# Side-chain replacements in an antibody Fv modelled against the exodeoxyribonuclease 7 small subunit

The starting design was a 223-residue antibody Fv, modelled around the N-terminal segment of the exodeoxyribonuclease 7 small subunit from Clostridiaceae and against the adjoining helices. All structures and effects on binding were computed rather than measured, and may be mistaken. Residues are numbered sequentially along each chain, and those of the antibody are marked VH or VL.

Target: MNLKLQSNDSFEVAIKKLEEIVMLLDEGKLTLDETLTLYEEGIRIYRYCNRKLDNAEQKISLMMNENKVPFDFAESDDFKGE

Starting design: VH: QVQLQESGAEVMKPGASVKISCKATGYTFTDDDIEWVKQRPGHGLEWIGEIYPGSGSTYYNEKFKGKATFTADTSSNTAYMQLSSLTSEDSAVYYCARGYMAFEYWGQGTTLTVSS VL: DIELTQSPATLSVTPGDSVSLSCRASQSVVNILHWYQQKSHESPRLLIKYASTLASGIPSRFSGSGSGTDFTLSINSVETEDFGMYFCQQNFLGPETFGGGTKLEIK

Predicted structure:
């Protein structure tokens, strides 16, 4: 595994890369420039992971809309029955 | 204990295909990626790519796209690398290794000889 | 691709000598550099991870230093089992790459 984010990284791989970056930043062995480099990469991976989660949420919403049975996660008064 | 056991040595003709296996024991196969490395005398070690058995994701060095194909069988804890359209340049020792960043565990290596 | 240049190509020493092996990257790899030992007819063995962290089970006579582009593997008081090949590896930026190796041989 390489540390920099790749455009086809899975969510699980991206999370492992982010965890590794956080560990390296916490060790305090890096120069200022190296710390900034890893911090910027950490932010890119964080945003990538958030996009992956947003896409998963959208896919779940589409699945629930195709299944027009009642949902239990909202108050009954808010339920649309579709 | 963690072990990676590769398939035995292969002698192949140019143009053929070969499939090298890497059986993992002593850890949860889906927790880590499997790395593939080529070693030729005079060319050192070359990273071929990796497969993450948990997600099924594959990542290839551009130099080996179209040459190498990775698969994994989670029911047998075995990773596979297929090499296609073999040439003499594919004659090497091929390793599988386990690890995210540092390759902590290595297979014993599979010697491939491609000769006319 | 990040090129790793190892020097010297060969290092001839007597057991008990202390040595340093160099690995230089064509661009910064931060500290994302690892060292491996490979003896004849054996698989590589991890020695050092992240430039300076000793891998499990590796003798304390091995140490690593450096960051960015310049890295060093040091062996204090070389023992007879230490002769073989030494490779550096980076995996900061894909594709992962290895150095060409340094051969440590008996004088």
């Amino acid at each position: 595994m390489n540390l920099k984010l790749q455009s086809n990284d899975s969510f699980e791989v991206a999370i492992k890369k982010l965890e590794e970056i956080v560990m390296l930043l916490d060790e305090g062995k890096l120069t200022l420039d190296e710390t900034l480099t890893l911090y910027e990469e950490g932010i890119r991976i964080y945003r990538y992971c958030n996009r992956k989660l947003d896409n998963a949420e959208q896919k779940i919403s589409l699945m629930m809309n195709e299944n027009k049975v009642p949902f239990d996660f909202a108050e009954s008064d808010d339920f649309k029955g579709e | 204990q963690v072990q990676l056991q590769e398939s035995g040595a292969e002698v192949m003709k140019p143009g053929a295909s070969v499939k090298i296996s890497c059986k993992a024991t002593g850890y949860t196969f889906t927790d880590d990626d499997i790395e593939w490395v080529k070693q030729r005398p005079g060319h050192g070690l070359e990273w071929i790519g990796e497969i993450y058995p948990g997600s099924g994701s594959t990542y290839y060095n551009e130099k080996f796209k179209g040459k190498a194909t990775f698969t994994a069988d989670t029911s047998s804890n075995t990773a596979y690398m297929q090499l296609s359209s073999l040439t003499s340049e594919d004659s090497a020792v091929y390793y599988c290794a386990r690890g995210y960043m540092a390759f902590e565990y290595w297979g014993q290596g599979t010697t491939l000889t491609v000769s006319s | 691709d990040i090129e790793l240049t190892q020097s010297p190509a060969t290092l001839s020493v007597t057991p008990g000598d202390s040595v340093s092996l160099s690995c230089r990257a064509s661009q910064s790899v931060v500290n994302i550099l690892h060292w491996y030992q490979q003896k004849s007819h054996e698989s590589p063995r991890l020695l050092i991870k992240y430039a300076s962290t000793l891998a499990s089970g590796i003798p304390s006579r091995f140490s690593g230093s450096g960051s960015g582009t310049d890295f060093t593997l040091s062996i204090n008081s070389v023992e007879t089992e230490d002769f073989g090949m030494y490779f550096c590896q980076q995996n900061f930026l894909g594709p992962e790459t290895f150095g060409g190796g340094t051969k440590l041989e008996i004088k």

The interface centred on target Met1, whose backbone formed hydrogen bonds with VH Asp33, Glu35, Glu50 and Tyr100 and with VL Asn91 and Glu96. VH Met101 and VL Phe92 packed along the first few target residues. On one flank, VH Tyr52 met target Val13 and VH Tyr59 held the target loop from Asn8 to Ser10. On the other, VL Tyr50 reached target Glu20 and Leu24, while VL Val30 rested on target Glu34 and Leu38. Each candidate was compared with its parent, the best design up to that point.

## 1. VH Tyr52Ser/Tyr59Lys

VH Tyr52Ser/Tyr59Lys ranked lower than the starting design. In CDR-H2, the serine lost the packing on target Val13. The lysine exchanged hydrogen bonds to the target loop for a salt bridge with Asp9, but lay near the like charge of target Lys17. The new ion pair apparently did not repay these costs.

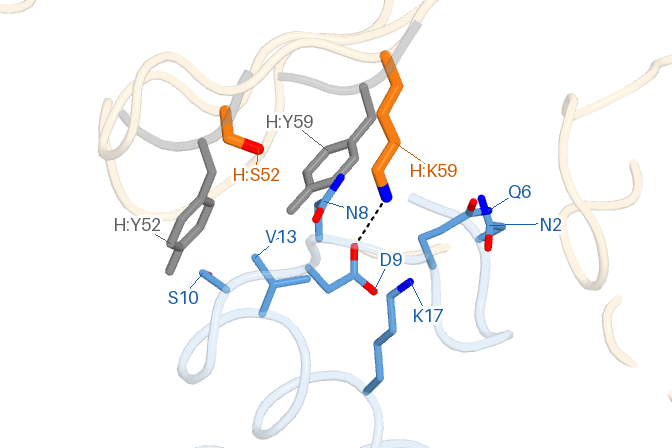
VH Tyr52Ser/Tyr59Lys near target Asp9, Val13 and Lys17, with old side chains gray, new ones orange and target residues blue. Throughout, dashed lines are the polar contacts of just the one model drawn; a bond that most other predictions lack is treated as absent in the text.

## 2. VH Tyr59Ile and VL Tyr50Thr/Glu96Asp

With VH Tyr59Ile and VL Tyr50Thr/Glu96Asp, computed binding went down sharply. The original residues had hydrogen-bonded to the target at the Asn8 loop, Glu20 and Met1, respectively. The candidate could not be placed reliably, so its contacts were unknown and no single replacement could be blamed.

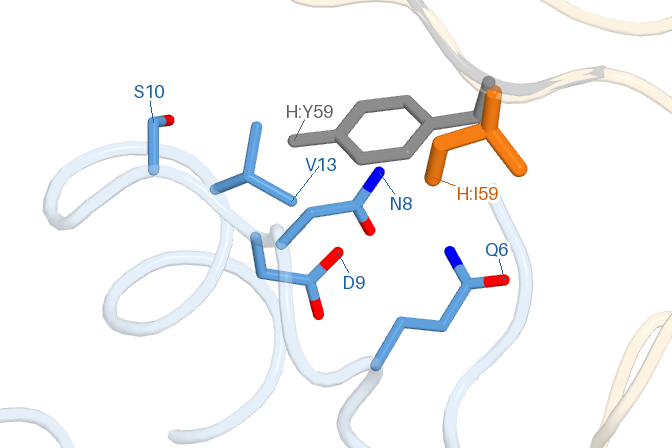
VH Tyr59Ile overlaid on the parent's pose, beside target Asn8, Asp9 and Ser10.

## 3. VH Tyr52His

VH Tyr52His was expected to hurt binding. Histidine still touched target Val13, although VH Asp33 lost its hydrogen bond to target Met1. A smaller, more polar ring may have suited this nonpolar spot on the helix less well.

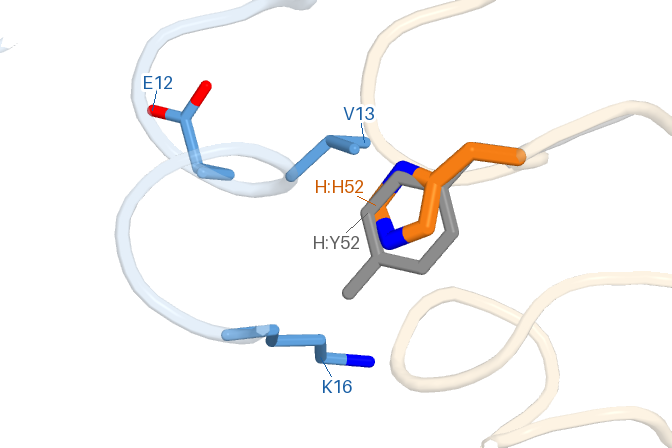
VH Tyr52His with target Glu12, Val13 and Lys16.

## 4. VH Tyr100Leu and VL Phe92Tyr

The candidate carrying VH Tyr100Leu and VL Phe92Tyr ranked better and became the parent. Both CDR3 positions kept their backbone hydrogen bonds and their packing, the leucine on target Met1 and Lys16 and the tyrosine on target Leu3 and Lys4. Elsewhere, VH Asp33 gained packing on target Met1, and VH Ser55 a hydrogen bond to target Ser10. The unchanged local contacts did not reveal which replacement mattered.

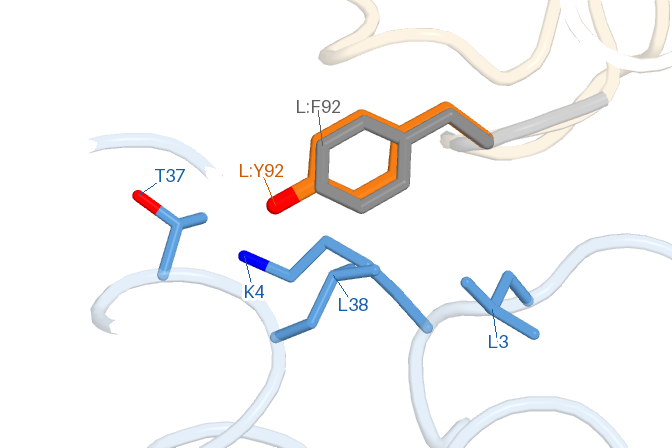
VL Phe92Tyr among target Leu3, Lys4, Thr37 and Leu38.

## 5. VL Asn91Leu

VL Asn91Leu left the ranking about level and was not kept. This CDR-L3 position lost its hydrogen bond to target Met1 and its packing on Asn2, but still paired with the backbone of target Leu3. The side-chain amide therefore seemed dispensable.

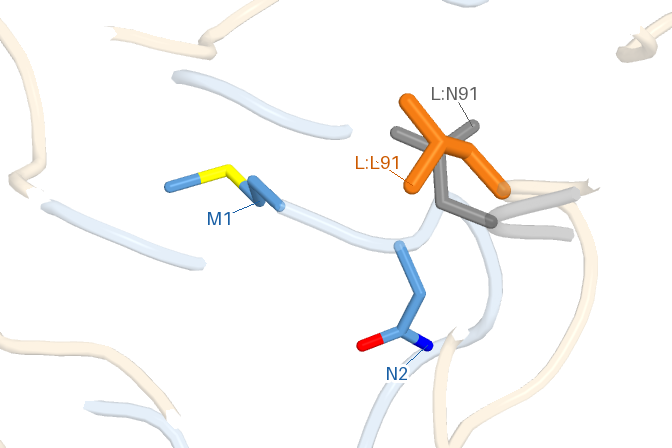
VL Asn91Leu beside target Met1 and Asn2.

## 6. VH Tyr59Lys/Leu100Lys/Met101Leu

Computed binding hardly moved with VH Tyr59Lys/Leu100Lys/Met101Leu, and the parent stayed. VH Tyr59 had by now settled against target Gln6, whereas lysine there bonded to target Asn8 and formed a salt bridge with Asp9. VH Lys100 left target Met1 and Lys16 for Glu20, while VH Leu101 still covered the first three target residues. The new polar contacts may have offset a looser hold on Met1, which VH Asp33 also released.

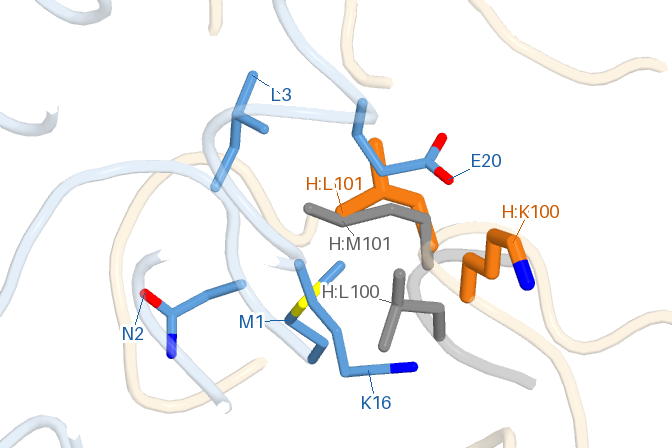
VH Leu100Lys/Met101Leu with target Met1, Leu3, Lys16 and Glu20.

## 7. VH Ser55Thr/Tyr59Gln and VL Tyr92Thr

VH Ser55Thr/Tyr59Gln with VL Tyr92Thr ranked far worse. The VH positions kept their target partners, Ser10 and Gln6. VL Thr92, however, lost the ring's packing on target Leu3 and Lys4 and the backbone bond to Lys4, and VH Asp33 let go of target Met1. New polar contacts with target Lys16 and Glu34 did not compensate. The missing ring was a plausible cause, although it was not tested alone.

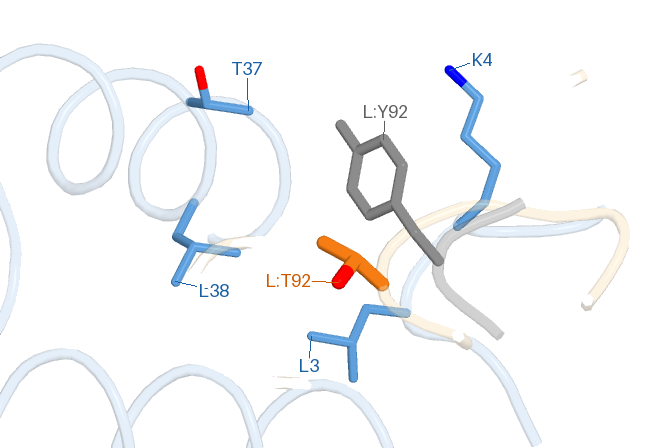
VL Tyr92Thr near target Leu3, Lys4, Thr37 and Leu38.

## 8. VL Val30Gly

The modelled interaction became much weaker with VL Val30Gly. The CDR-L1 valine had lain against target Glu34, Thr37 and Leu38, and without it no dependable binding arrangement emerged. Glycine has no side chain and makes a loop more flexible, so both packing and loop shape may have suffered.

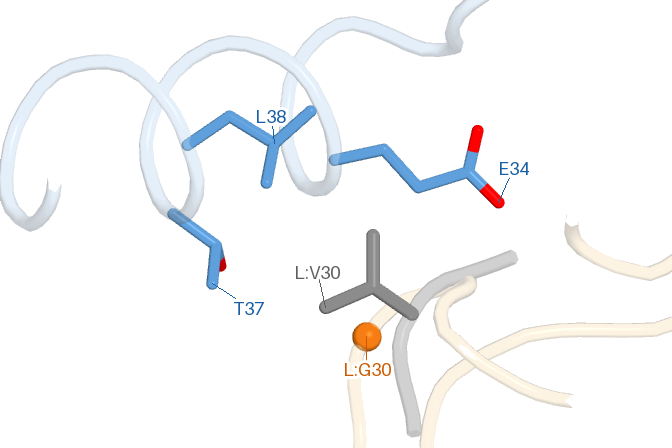
VL Val30Gly with target Glu34, Thr37 and Leu38.

## 9. VH Tyr52Val and VL Tyr50Phe

Combining VH Tyr52Val with VL Tyr50Phe lowered computed binding. The valine reached target Val13 but no longer Glu12. In CDR-L2, phenylalanine preserved the packing on target Glu20 and Leu24 but lacked the hydroxyl that had bonded to Glu20. VH Asp33 and Ser55 also lost hydrogen bonds, and either replacement could have been responsible.

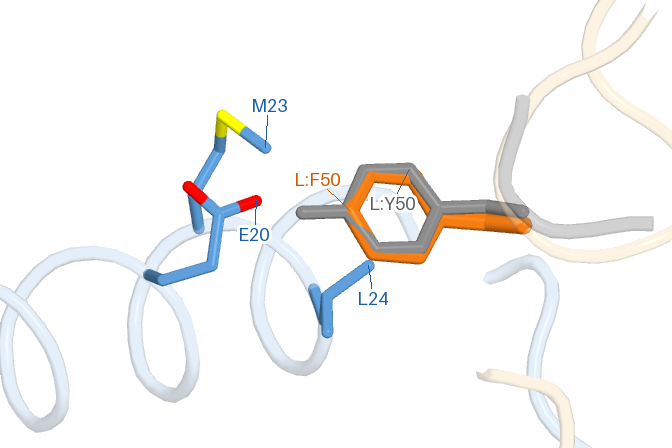
VL Tyr50Phe beside target Glu20, Met23 and Leu24.

## 10. VH Asp33Glu and VL Glu96Asp

VH Asp33Glu with VL Glu96Asp ranked much like the parent, which was retained. The lengthened VH acid kept its contacts with target Met1, while the shortened VL acid lost Met1 and only grazed Asn2. Other contacts rearranged, including a new salt bridge from VH Asp32 to target Lys16, and the gains and losses perhaps cancelled.

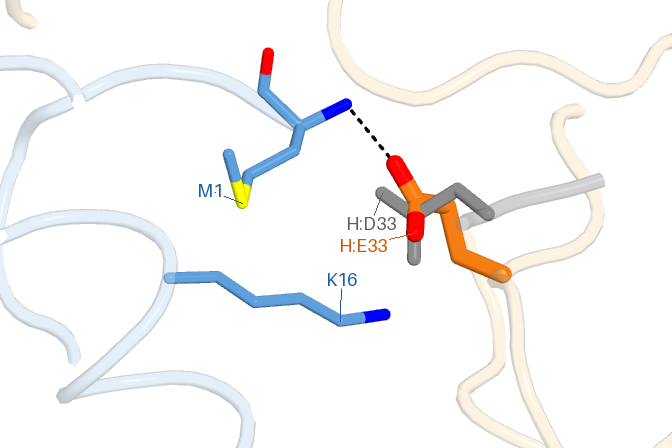
VH Asp33Glu with target Met1 and Lys16.

## 11. VH Ser55Thr and VL Asn91Gln

Together, VH Ser55Thr and VL Asn91Gln were expected to hurt. The threonine lost the hydrogen bond to target Ser10, although it had kept that bond in candidate 7. The glutamine retained its bonds to target Met1 and Leu3 but stopped packing on Asn2. Since VH Asp33 and Tyr52 also lost contacts, the pair may have disturbed the wider fit.

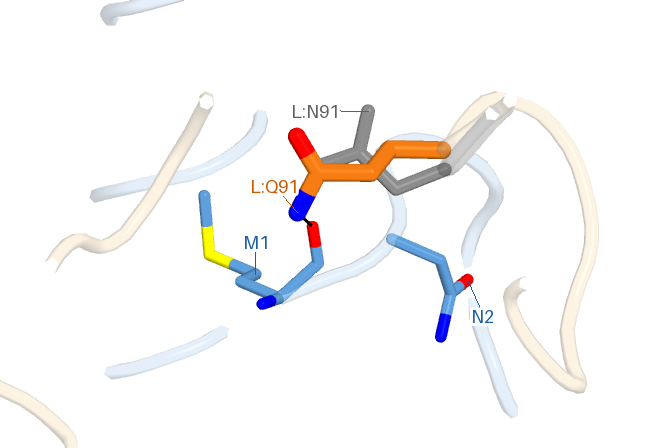
VL Asn91Gln near target Met1 and Asn2.

## 12. VH Glu50Leu/Ser55Lys and VL Tyr50Ile

VH Glu50Leu/Ser55Lys with VL Tyr50Ile ranked far below the parent. The replaced side chains had formed hydrogen bonds with target Met1, Ser10 and Glu20, respectively, a role that leucine and isoleucine side chains cannot fill. Losing these bonds may have mattered, but the modelled complex was too uncertain to show it.

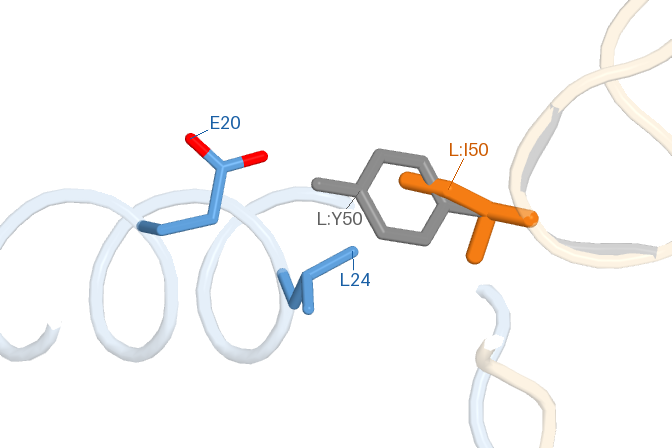
VL Tyr50Ile superimposed on the parent's pose, with target Glu20 and Leu24.

## 13. VH Met101Lys and VL Glu96Phe

After VH Met101Lys and VL Glu96Phe, computed binding fell steeply. The methionine had packed on the first three target residues and Glu20, and the glutamate had bonded to target Met1. No trustworthy pose was obtained. A positive charge and a bulky ring may have been hard to accommodate around the target's N-terminus.

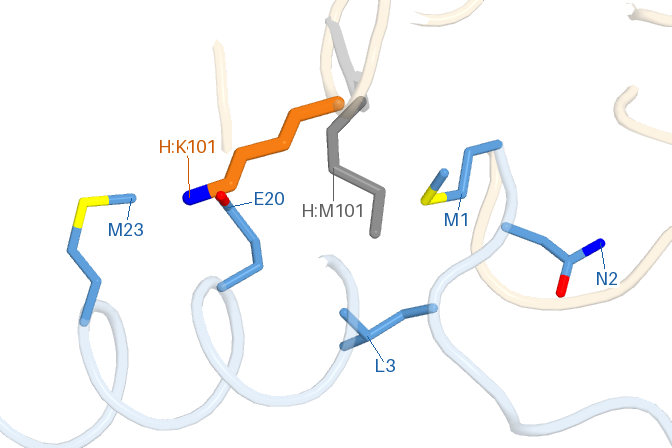
VH Met101Lys overlaid on the parent's pose, among target Met1, Asn2, Leu3 and Glu20.

## 14. VH Tyr59Glu and VL Asn91Leu/Tyr92Met

The candidate with VH Tyr59Glu and VL Asn91Leu/Tyr92Met ranked worse. The glutamate stayed on target Gln6 and added a hydrogen bond to Asn2, while the leucine, tolerated earlier, packed on target Met1 instead of bonding to it. The methionine reached target Leu38 but gave up packing on Leu3 and Lys4 and the backbone bond to Leu3. As in candidate 7, this suggested a preference for a ring at VL 92.

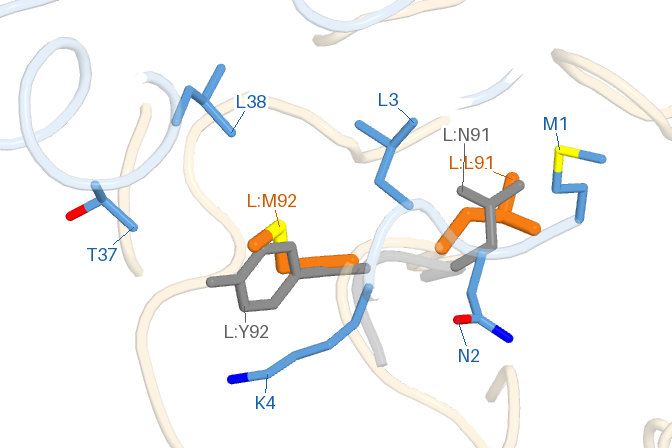
VL Asn91Leu/Tyr92Met with target Met1, Leu3, Lys4 and Leu38.

## 15. VL Glu96Gln

VL Glu96Gln strengthened the modelled interaction and was carried forward. Where glutamate had contacted target Met1, glutamine hydrogen-bonded to Asn2. VH Asp31 and Asp32 engaged target Lys16, but they had also done so in candidate 10 without benefit. A likelier explanation was that the neutral amide eased repulsion among the acids crowded around Met1 while finding a partner of its own.

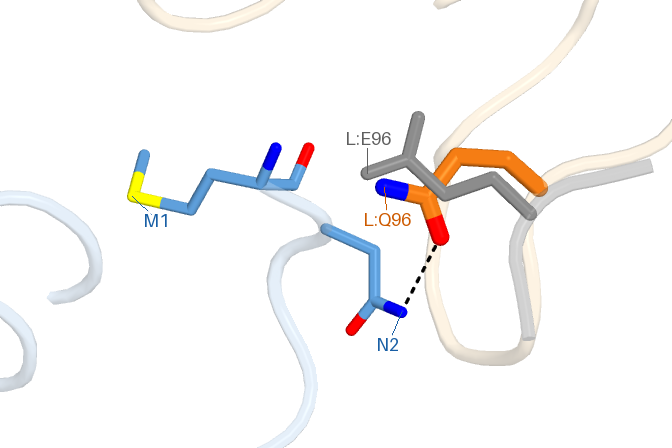
VL Glu96Gln beside target Met1 and Asn2.

## 16. VH Gly54Glu and VL Ile32Leu/Gly94Ser

VH Gly54Glu with VL Ile32Leu/Gly94Ser ranked higher than its parent and was adopted. VH position 54, previously without a lasting contact, formed a salt bridge with target Lys16. VL position 32 moved from target Leu24 to Leu3. VL Ser94 packed on target Asn2 and bonded to Gln6, where glycine had offered a backbone bond to Asn2. The pose shifted too, bringing VH Tyr52 onto target Met1 and Lys16 as VH Asp32 lost its salt bridge. The gain could not be assigned to one replacement.

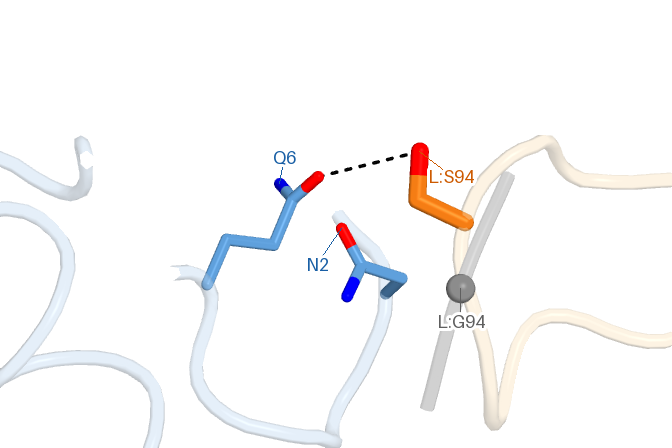
VL Gly94Ser near target Asn2 and Gln6, with the parent overlaid on the new pose.

## What the predictions favored

Candidate 16 was the best design overall and ranked far above the start. It carried VH Gly54Glu/Tyr100Leu and VL Ile32Leu/Phe92Tyr/Gly94Ser/Glu96Gln, and its interface was predicted with confidence.

Final design: VH: QVQLQESGAEVMKPGASVKISCKATGYTFTDDDIEWVKQRPGHGLEWIGEIYPESGSTYYNEKFKGKATFTADTSSNTAYMQLSSLTSEDSAVYYCARGLMAFEYWGQGTTLTVSS VL: DIELTQSPATLSVTPGDSVSLSCRASQSVVNLLHWYQQKSHESPRLLIKYASTLASGIPSRFSGSGSGTDFTLSINSVETEDFGMYFCQQNYLSPQTFGGGTKLEIK

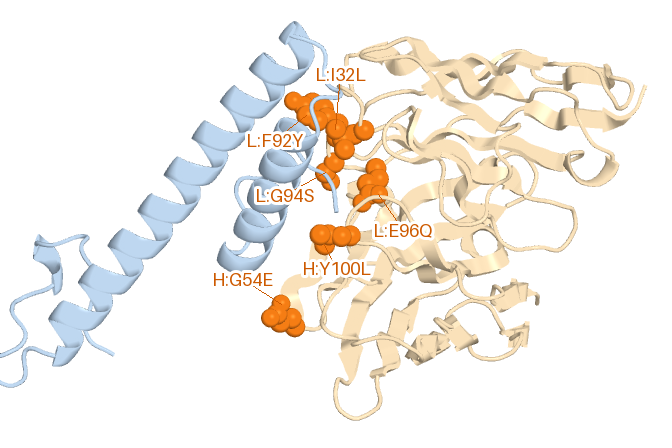
The final complex, with the target pale blue, the antibody pale orange and side chains that differ from the start as orange spheres.

The predictions favored a pocket for the target's N-terminus. VH Asp33, Glu35 and Glu50 supplied acids suited to a free amino terminus, VH Leu100 and Met101 supplied nonpolar packing, and VL 96 did better as a neutral amide than as a fourth acid. VL 91 and 92 paired with the target backbone, with an aromatic side chain apparently preferred at 92.

On the helices, the models favored valine at VL 30 and tyrosines at VH 52 and, less certainly, VL 50. An acid at VH 54 facing target Lys16, leucine at VL 32 and serine at VL 94 were supported only as a group. The clearest changes to avoid were glycine at VL 30 and histidine at VH 52. Combined replacements also argued against removing interface rings, stripping several hydrogen bonds at once, or crowding the Met1 pocket with positive charge and bulk together.